User: What is the target, and where does the binder sit on it?

Reply: The target is the BAH domain of ASI1-immunoprecipitated protein 3 from Arabidopsis thaliana. The site spans strands, loops and short helical stretches, mixing hydrophobic side chains with basic ones. None of these binders has been made or assayed; all structures and binding effects are predictions.

User: Here is the target sequence: NTYDLEVPVLLVPEDKSQKPYVAIIKDITQTKDGSMMILGQWFYRPEEAEKRGGGNWQSSDTRELFYSFHRDEVPAESVMHRCVVYFVPAHKQLPKRKNNPGFIVRKVYDTVEKKLWKLT

The starting binder is this antibody Fv: VH: EVQLVQSGAEVKKPGASVKVSCKASGYTFTNYDMHWVRQAPGQGLEWIGYIVTFLGVATYRRKFQGRVTMTADTSTSTVYMELSSLRSEDTAVYYCARGLSLDYLYLGFDYWGQGTLVTVSS VL: DVQVTQSPSSLSASVGDRVTITCRSSQSVDIEDGISDISWYLHKPGKAPQLLIYEISNRASGVPDRFSGSGSGTDFTLTISSLQPEDFATYYCQQSDPLTYTFGQGTKVEIK

Structure prediction before any mutation:
């Protein structure tokens, strides 16, 4: 089978009280024992992203995610569903939720420096 | 023109297995999940589990864990559900149903197969 | 595990009547959180179920305006504003949560 890459997906959270994680599939590999692994590039919910000096970011829109450059491998069994992510630069209007189901991304989160940048 | 076409009715003895197929057409197969739902005579709808078609990863309701296996063949756009160790209470109409789930936007099961009657009798 | 309870289990009504069916979930539903959802289905014997409402209040494609959904928290309602002959069927609500999908027991709407 041929697998699609660059697909956004929801991932099973480690704690049932947490919302699913969101990532883009960057690669799919198979281990020697036949297990399938995905290389994900993470999106962060504002409440998951730490600020410098403590605390977390907030957002006025529940659809919002921050893009990041953080990548990690997880078992393919962690994938719950495909999802839709709209990259919406700061100067563009947000799509209407009813007609355009999906997450929106307007910012990039630097996981090392704990800084937030606008998409241009 | 979305269609889900299931395999025909089956009659099985207790302890046997059954494999029901669901062939999808009219849309991009790997963009949607496929769910299985059954209805026993005189009962309501009961969700069994689903498969993420583009990866072939399935999740099963706890009740069926260990007895059900779902697989997907992307080359034929077909999902299979196999239920083993059949009992008389497994007699039901089995449906496949297409689903699209986003974190906060569940579109429900918008298209369903015609159903497959599985009868388990001694 | 989420439990979903419908009421009433059955009802008798005439063409033209306003019909209300309720659905109660053991867990609170907030679609703005993006974790769970409520949908409604119509099911007639010998036919596949048909999606009526998703995301609490959105009508599926081709569903007439007489069907509406509402609710919040743990309590949800399907309303048929003017019952038509084709609406005599069994109705199911469904709660979807991560990895889990739960149907209510169903509500049979019968001709009086």
């Amino acid at each position: 089978n041929t697998y699609d890459l660059e697909v956004p997906v929801l991932l099973v959270p480690e704690d049932k009280s947490q919302k699913p994680y969101v990532a883009i599939i960057k690669d799919i590999t198979q281990t020697k024992d036949g297990s399938m692994m995905i290389l994900g590039q993470w999106f962060y919910r504002p409440e998951e992203a730490e600020k410098r000096g403590g605390g977390n970011w907030q957002s006025s829109d529940t659809r919002e995610l921050f893009y990041s450059f953080h990548r990690d491998e997880v078992p393919a069994e962690s994938v719950m569903h495909r999802c839709v992510v709209y990259f919406v630069p700061a100067h563009k209007q947000l799509p209407k939720r009813k007609n355009n189901p999906g997450f929106i991304v307007r910012k990039v989160y630097d996981t090392v420096e704990k800084k937030l940048w606008k998409l241009t | 023109e979305v269609q889900l076409v299931q395999s025909g009715a089956e009659v099985k003895k207790p302890g046997a297995s059954v494999k029901v197929s669901c062939k999808a057409s009219g849309y991009t197969f790997t963009n949607y999940d496929m769910h299985w739902v059954r209805q026993a005579p005189g009962q309501g709808l009961e969700w069994i589990g689903y498969i993420v078609t583009f990866l072939g990863v399935a999740t099963y309701r706890r009740k069926f864990q260990g007895r059900v296996t779902m697989t997907a063949d992307t080359s034929t756009s077909t999902v299979y559900m196999e239920l083993s160790s059949l009992r008389s209470e497994d007699t039901a109409v089995y449906y496949c149903a297409r689903g699209l789930s986003l974190d906060y936007l569940y579109l429900g099961f918008d298209y369903w197969g015609q159903g497959t009657l599985v009868t388990v009798s001694s | 595990d989420v439990q979903v309870t419908q009421s009433p289990s059955s009802l008798s009504a005439s063409v033209g009547d306003r019909v209300t069916i309720t659905c109660r979930s053991s867990q609170s539903v907030d679609i703005e959180d993006g974790i769970s959802d409520i949908s409604w289905y119509l099911h007639k014997p010998g036919k596949a179920p048909q999606l009526l409402i998703y995301e609490i209040s959105n009508r599926a494609s081709g569903v007439p305006d007489r069907f509406s959904g509402s609710g919040s928290g743990t309590d949800f309602t399907l309303t048929i504003s003017s019952l038509q002959p084709e609406d005599f069927a069994t109705y199911y609500c469904q709660q979807s949560d991560p990895l889990t999908y739960t149907f209510g027991q169903g509500t049979k709407v019968e001709i009086k």

Numbering runs sequentially along each chain, not by an antibody scheme. What happens with heavy-chain Tyr104→Asp and light-chain Tyr101→Leu?

Reply: This mutant scores far below the start. Heavy-chain Tyr104, in CDR-H3, originally lies against target Arg63, Arg97, Gly102 and Phe103 and hydrogen-bonds to the Gly102 backbone. Light-chain Tyr101, in CDR-L3, has no consistent target contact. The mutant cannot be placed reliably. Losing the CDR-H3 ring is a plausible cause, though the light-chain mutation could also matter.

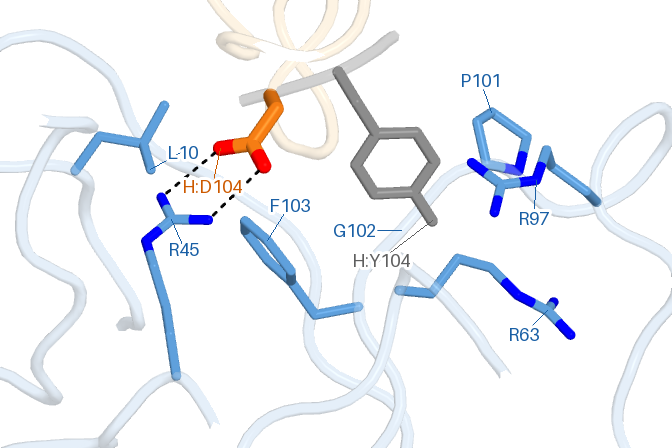
Heavy-chain Tyr104→Asp is shown with the old side chain gray, the new one orange and target residues, including Arg63, Arg97 and Phe103, blue. Dashes in these pictures mark polar contacts in a single prediction; a bond that most other predictions lack is treated as absent in the text.

User: What about heavy-chain Tyr50→Ile with Tyr104→Asn?

Reply: The pair is predicted to impair binding severely relative to the start. It removes the same ring, plus the CDR-H2 hydroxyl that bonds to the backbone of target Met80. No dependable pose emerges, and the two losses cannot be separated.

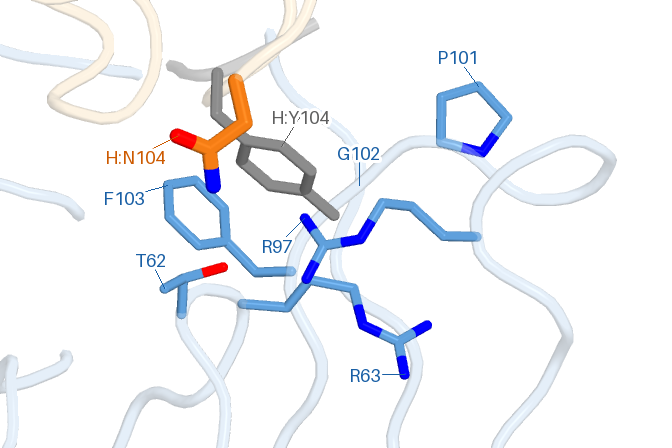
Heavy-chain Tyr104→Asn appears with target Arg63, Arg97, Gly102 and Phe103.

User: And heavy-chain Asp33→Asn with Leu105→Arg?

Reply: This mutant greatly outperforms the start in silico and becomes the current lead. In CDR-H1, Asn33 keeps the aspartate's contact with target His81 and adds a hydrogen bond to the Met80 backbone, while heavy-chain Tyr50 loses its own. An amide can donate to a backbone carbonyl where a carboxylate cannot, which may explain the gain. In CDR-H3, Arg105 gives up the leucine's contact with target Pro101 and finds no steady partner. Neither mutation is isolated, and both carry forward.

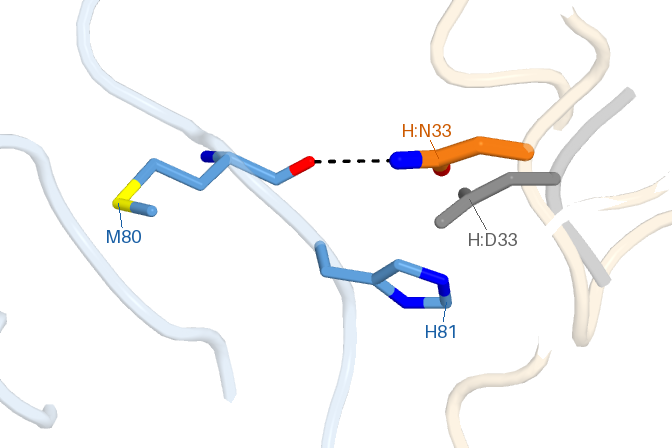
Heavy-chain Asp33→Asn is drawn beside target Met80 and His81.

User: How does heavy-chain Gly99→His with Tyr104→Asn fare?

Reply: It scores below the current lead. In CDR-H3, His99 only grazes target His81, where glycine had no stable contact. Asn104 still meets target Phe103, adds Cys83 and bonds to the Val84 backbone. However, the binder shifts, and heavy-chain Thr30 loses its backbone hydrogen bond to target Arg82. The new contacts apparently do not make up for the missing ring and altered fit.

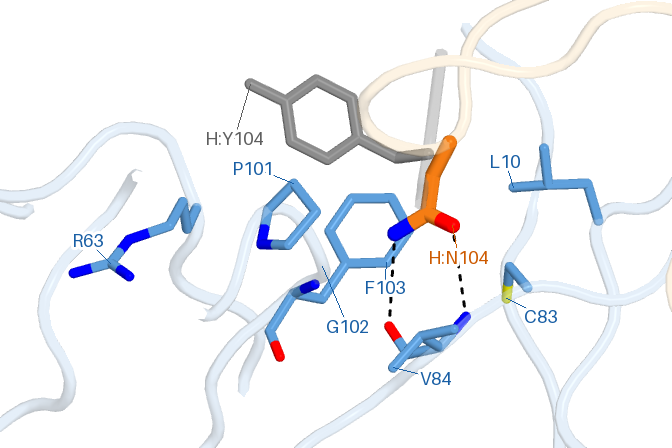
Heavy-chain Tyr104→Asn is shown with target Cys83, Val84 and Phe103.

User: What does heavy-chain Leu55→Tyr do?

Reply: It is predicted to be strongly deleterious. Leu55, in CDR-H2, rests on target Val79 in the current lead, whereas the mutant has no trustworthy placement. A larger ring with a polar tip probably fits this hydrophobic patch poorly.

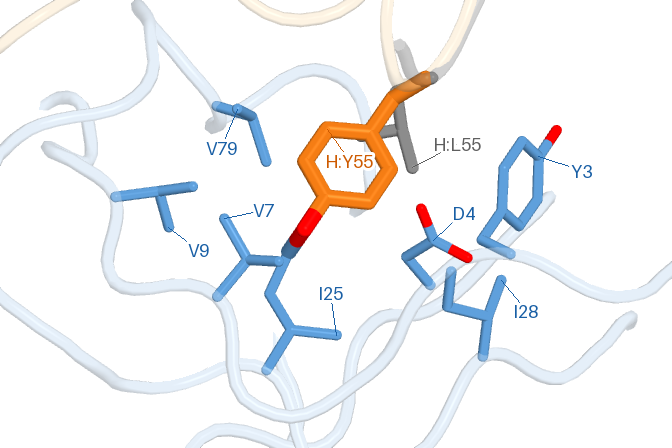
Heavy-chain Leu55→Tyr appears with target Ile25, Ile28 and Val79.

User: And heavy-chain Ser101→Gln?

Reply: This is predicted to be neutral and is not kept. The CDR-H3 serine sits against target His81, while glutamine just brushes Arg82. Heavy-chain Tyr50 regains its bond to the target Met80 backbone, perhaps offsetting the lost contact.

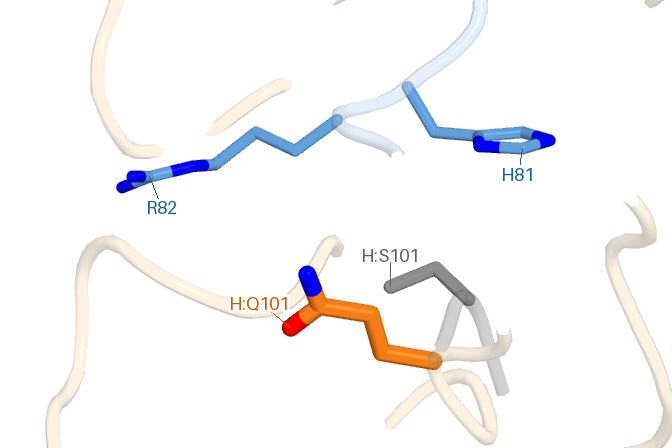
Heavy-chain Ser101→Gln is drawn with target His81 and Arg82.

User: What about heavy-chain Val52→Leu with Asp103→Val?

Reply: The mutant underperforms the current lead by a wide margin in silico. Val52, in CDR-H2, lightly touches target Val79 and Met80, and Asp103, in CDR-H3, contacts target Pro101. The mutant's pose is too uncertain to explain the drop; crowding in CDR-H2 and lost charge near a basic surface are both possible.

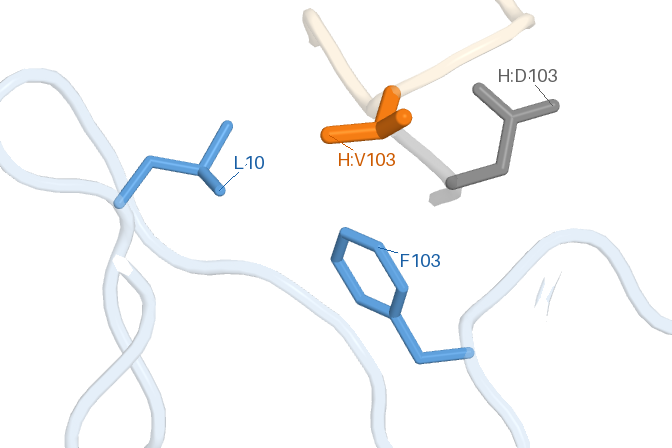
Heavy-chain Asp103→Val is shown with target Leu10 and Phe103, the old binder overlaid on the new pose.

User: How about heavy-chain Ser101→Asn with Asp103→Met?

Reply: It scores about level with the current lead, which stays. Asn101 keeps the contact with target His81 and adds hydrogen bonds to it. Met103 trades target Pro101 for Arg63, Gly102 and Phe103, while heavy-chain Asn33 loses its packing against target His81. The aspartate's charge thus seems dispensable, at least in this pairing.

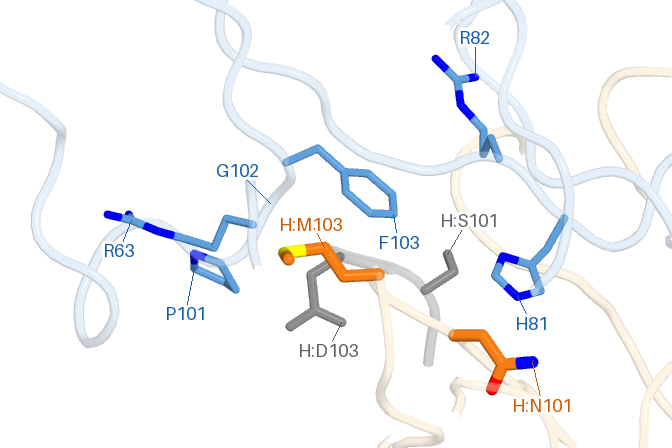
Heavy-chain Ser101→Asn and Asp103→Met appear with target Arg63, His81, Gly102 and Phe103.

User: What comes of heavy-chain Tyr50→Phe with light-chain Ile35→Gln?

Reply: The pair is predicted to leave binding about the same, and neither is retained. Heavy-chain Tyr50 only skims target Val79 and Met80 in the current lead, and phenylalanine still skims Met80, so the hydroxyl may matter little here. In CDR-L1, Gln35 preserves the isoleucine's contact with target Pro20, adds Lys19 and bonds to the Gln18 backbone, without a net gain.

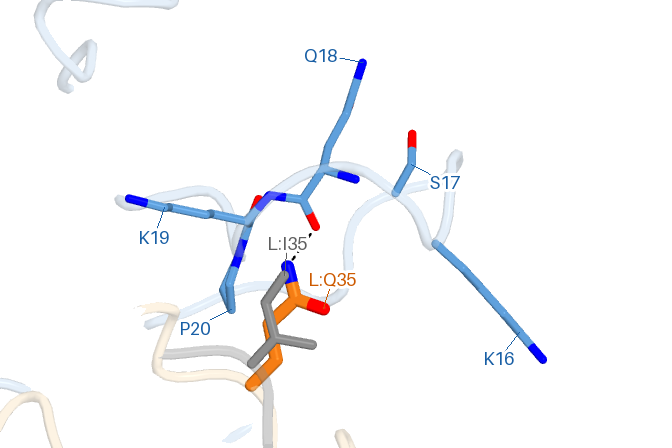
Light-chain Ile35→Gln is drawn beside target Gln18, Lys19 and Pro20.

User: And light-chain Ile35→Tyr with Leu99→Lys?

Reply: Together they are predicted to improve binding, making this mutant the current lead. Tyr35 extends the contact from target Pro20 to Pro13, Lys19 and Met80, and bonds to the Gln18 backbone. In CDR-L3, Lys99 keeps the leucine's contact with target Val12 and adds hydrogen bonds to the Glu77 and Val79 backbones. Lysine plausibly suits this spot because its hydrocarbon stem can pack while its amine reaches carbonyls, though either mutation could account for the gain.

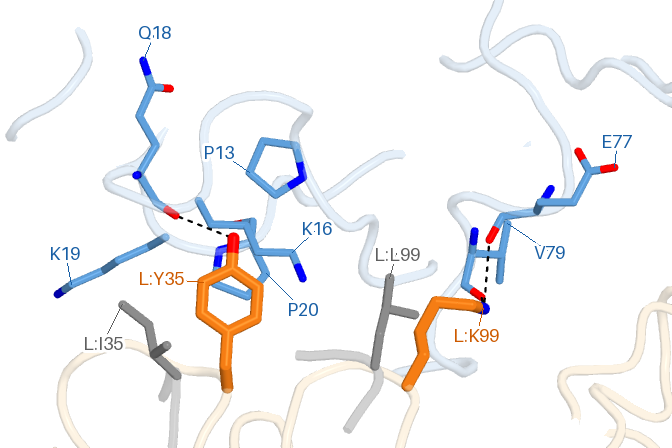
Light-chain Ile35→Tyr and Leu99→Lys are shown with target Pro13, Gln18, Pro20, Glu77 and Val79.

User: What about heavy-chain Asn31→Tyr with light-chain Asp33→Met?

Reply: The mutant roughly matches the current lead in silico and is set aside. In CDR-H1, Tyr31 replaces a hydrogen bond to target Arg82 with packing. In CDR-L1, the aspartate's faint contact with target Lys19 and Pro20 gives way to methionine lying against Arg63, Gly102 and Phe103. Heavy-chain Tyr104 meanwhile loses target Phe103, so the exchanges may cancel.

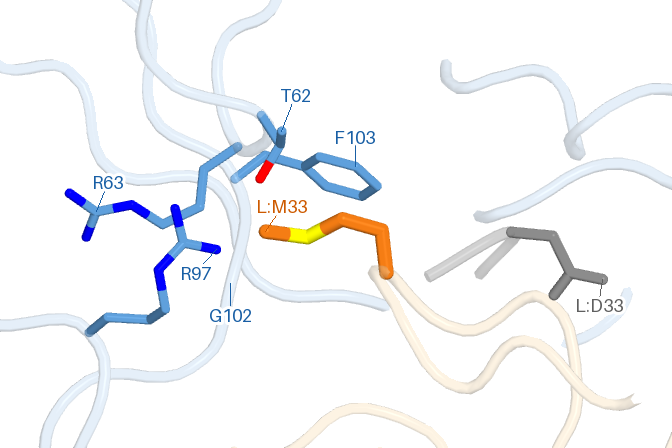
Light-chain Asp33→Met appears with target Arg63, Gly102 and Phe103, the old binder superimposed on the new pose.

User: How does heavy-chain Phe54→Met with Leu55→Ile fare?

Reply: It scores below the current lead. Phe54, in CDR-H2, nestles against target Val7, Val9, Ile25 and Arg82; methionine loses Ile25 and picks up Asp4. Ile55 keeps the leucine's contacts with target Ile28 and Val79. A flexible chain may fill this patch less well than a ring, although isoleucine's different branching could also contribute.

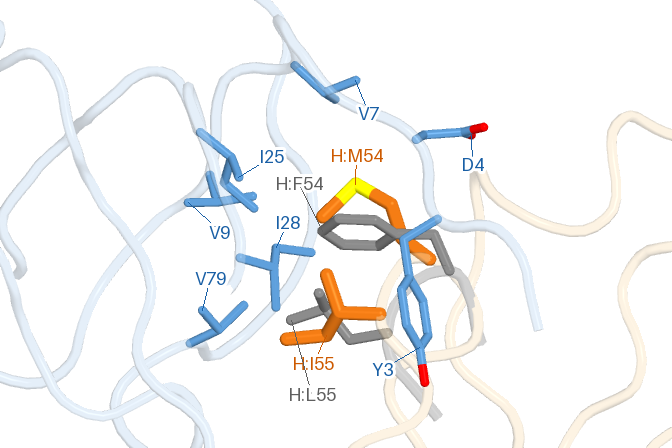
Heavy-chain Phe54→Met and Leu55→Ile are drawn with target Val7, Val9, Ile25, Ile28 and Val79.

User: What does light-chain Pro98→Tyr do?

Reply: It is predicted to be beneficial and joins the current lead. The CDR-L3 proline contacts target Val12. Tyrosine keeps that, reaches Pro13, Lys16 and Met80, and hydrogen-bonds to the Lys16 and Gln18 backbones. Light-chain Lys99 also gains target Met80. This mutation stands alone, so the benefit is its own, probably because the ring covers nonpolar surface while the hydroxyl anchors to the target loop.

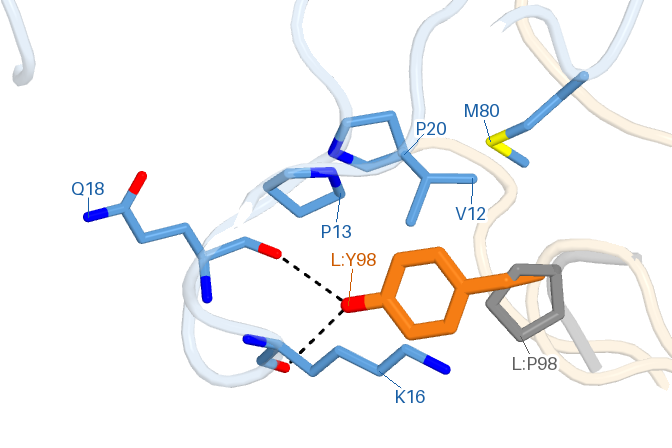
Light-chain Pro98→Tyr is shown with target Val12, Pro13, Lys16, Gln18 and Met80.

User: And light-chain Asp33→Tyr?

Reply: The predicted effect is neutral, so the aspartate stays. Tyrosine settles against target Lys19, which aspartate hardly reaches, but light-chain Tyr98 loses target Val12. As with methionine here, added packing seems to be balanced by losses elsewhere.

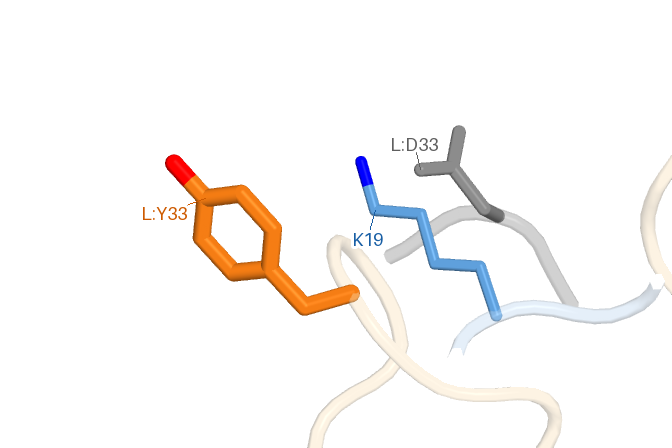
Light-chain Asp33→Tyr appears beside target Lys19, with the old binder laid over the new pose.

User: Which design is best overall?

Reply: The best carries heavy-chain Asp33→Asn and Leu105→Arg with light-chain Ile35→Tyr, Pro98→Tyr and Leu99→Lys. It scores far above the start, and its interface is modelled with confidence.

Its sequence is: VH: EVQLVQSGAEVKKPGASVKVSCKASGYTFTNYNMHWVRQAPGQGLEWIGYIVTFLGVATYRRKFQGRVTMTADTSTSTVYMELSSLRSEDTAVYYCARGLSLDYRYLGFDYWGQGTLVTVSS VL: DVQVTQSPSSLSASVGDRVTITCRSSQSVDIEDGYSDISWYLHKPGKAPQLLIYEISNRASGVPDRFSGSGSGTDFTLTISSLQPEDFATYYCQQSDYKTYTFGQGTKVEIK

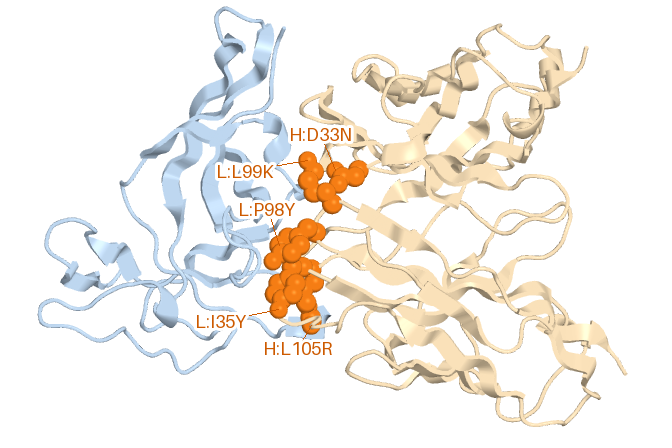
The whole final complex shows the target in pale blue and the binder in pale orange, with side chains that differ from the start as orange spheres.

User: What does this target want from a binder?

Reply: The predictions favor side chains that pack while hydrogen-bonding to the target's backbone. The clearest case is light-chain Tyr98, on the target loop from Val12 to Gln18. Heavy-chain Asn33 bonds to target Met80, and light-chain Lys99 to target Glu77 and Val79, though each arrives with a partner mutation. Of those partners, light-chain Tyr35 retains only target Pro20 in the final model, and heavy-chain Arg105 lies near the like-charged target Arg97, a possible liability.

They also favor keeping heavy-chain Phe54 and Leu55 on the hydrophobic patch around target Val7, Ile25 and Val79, and the aromatic heavy-chain Tyr104 by target Gly102 and Phe103. Heavy-chain Thr30 and Asn31 add hydrogen bonds to target Arg82.

Extra contacts at heavy-chain position 101 or light-chain position 33 bring no computed gain. The predictions argue against tyrosine at heavy-chain position 55, against the heavy-chain pairs Phe54→Met with Leu55→Ile and Val52→Leu with Asp103→Val, and, from paired mutations only, against small polar replacements for heavy-chain Tyr104.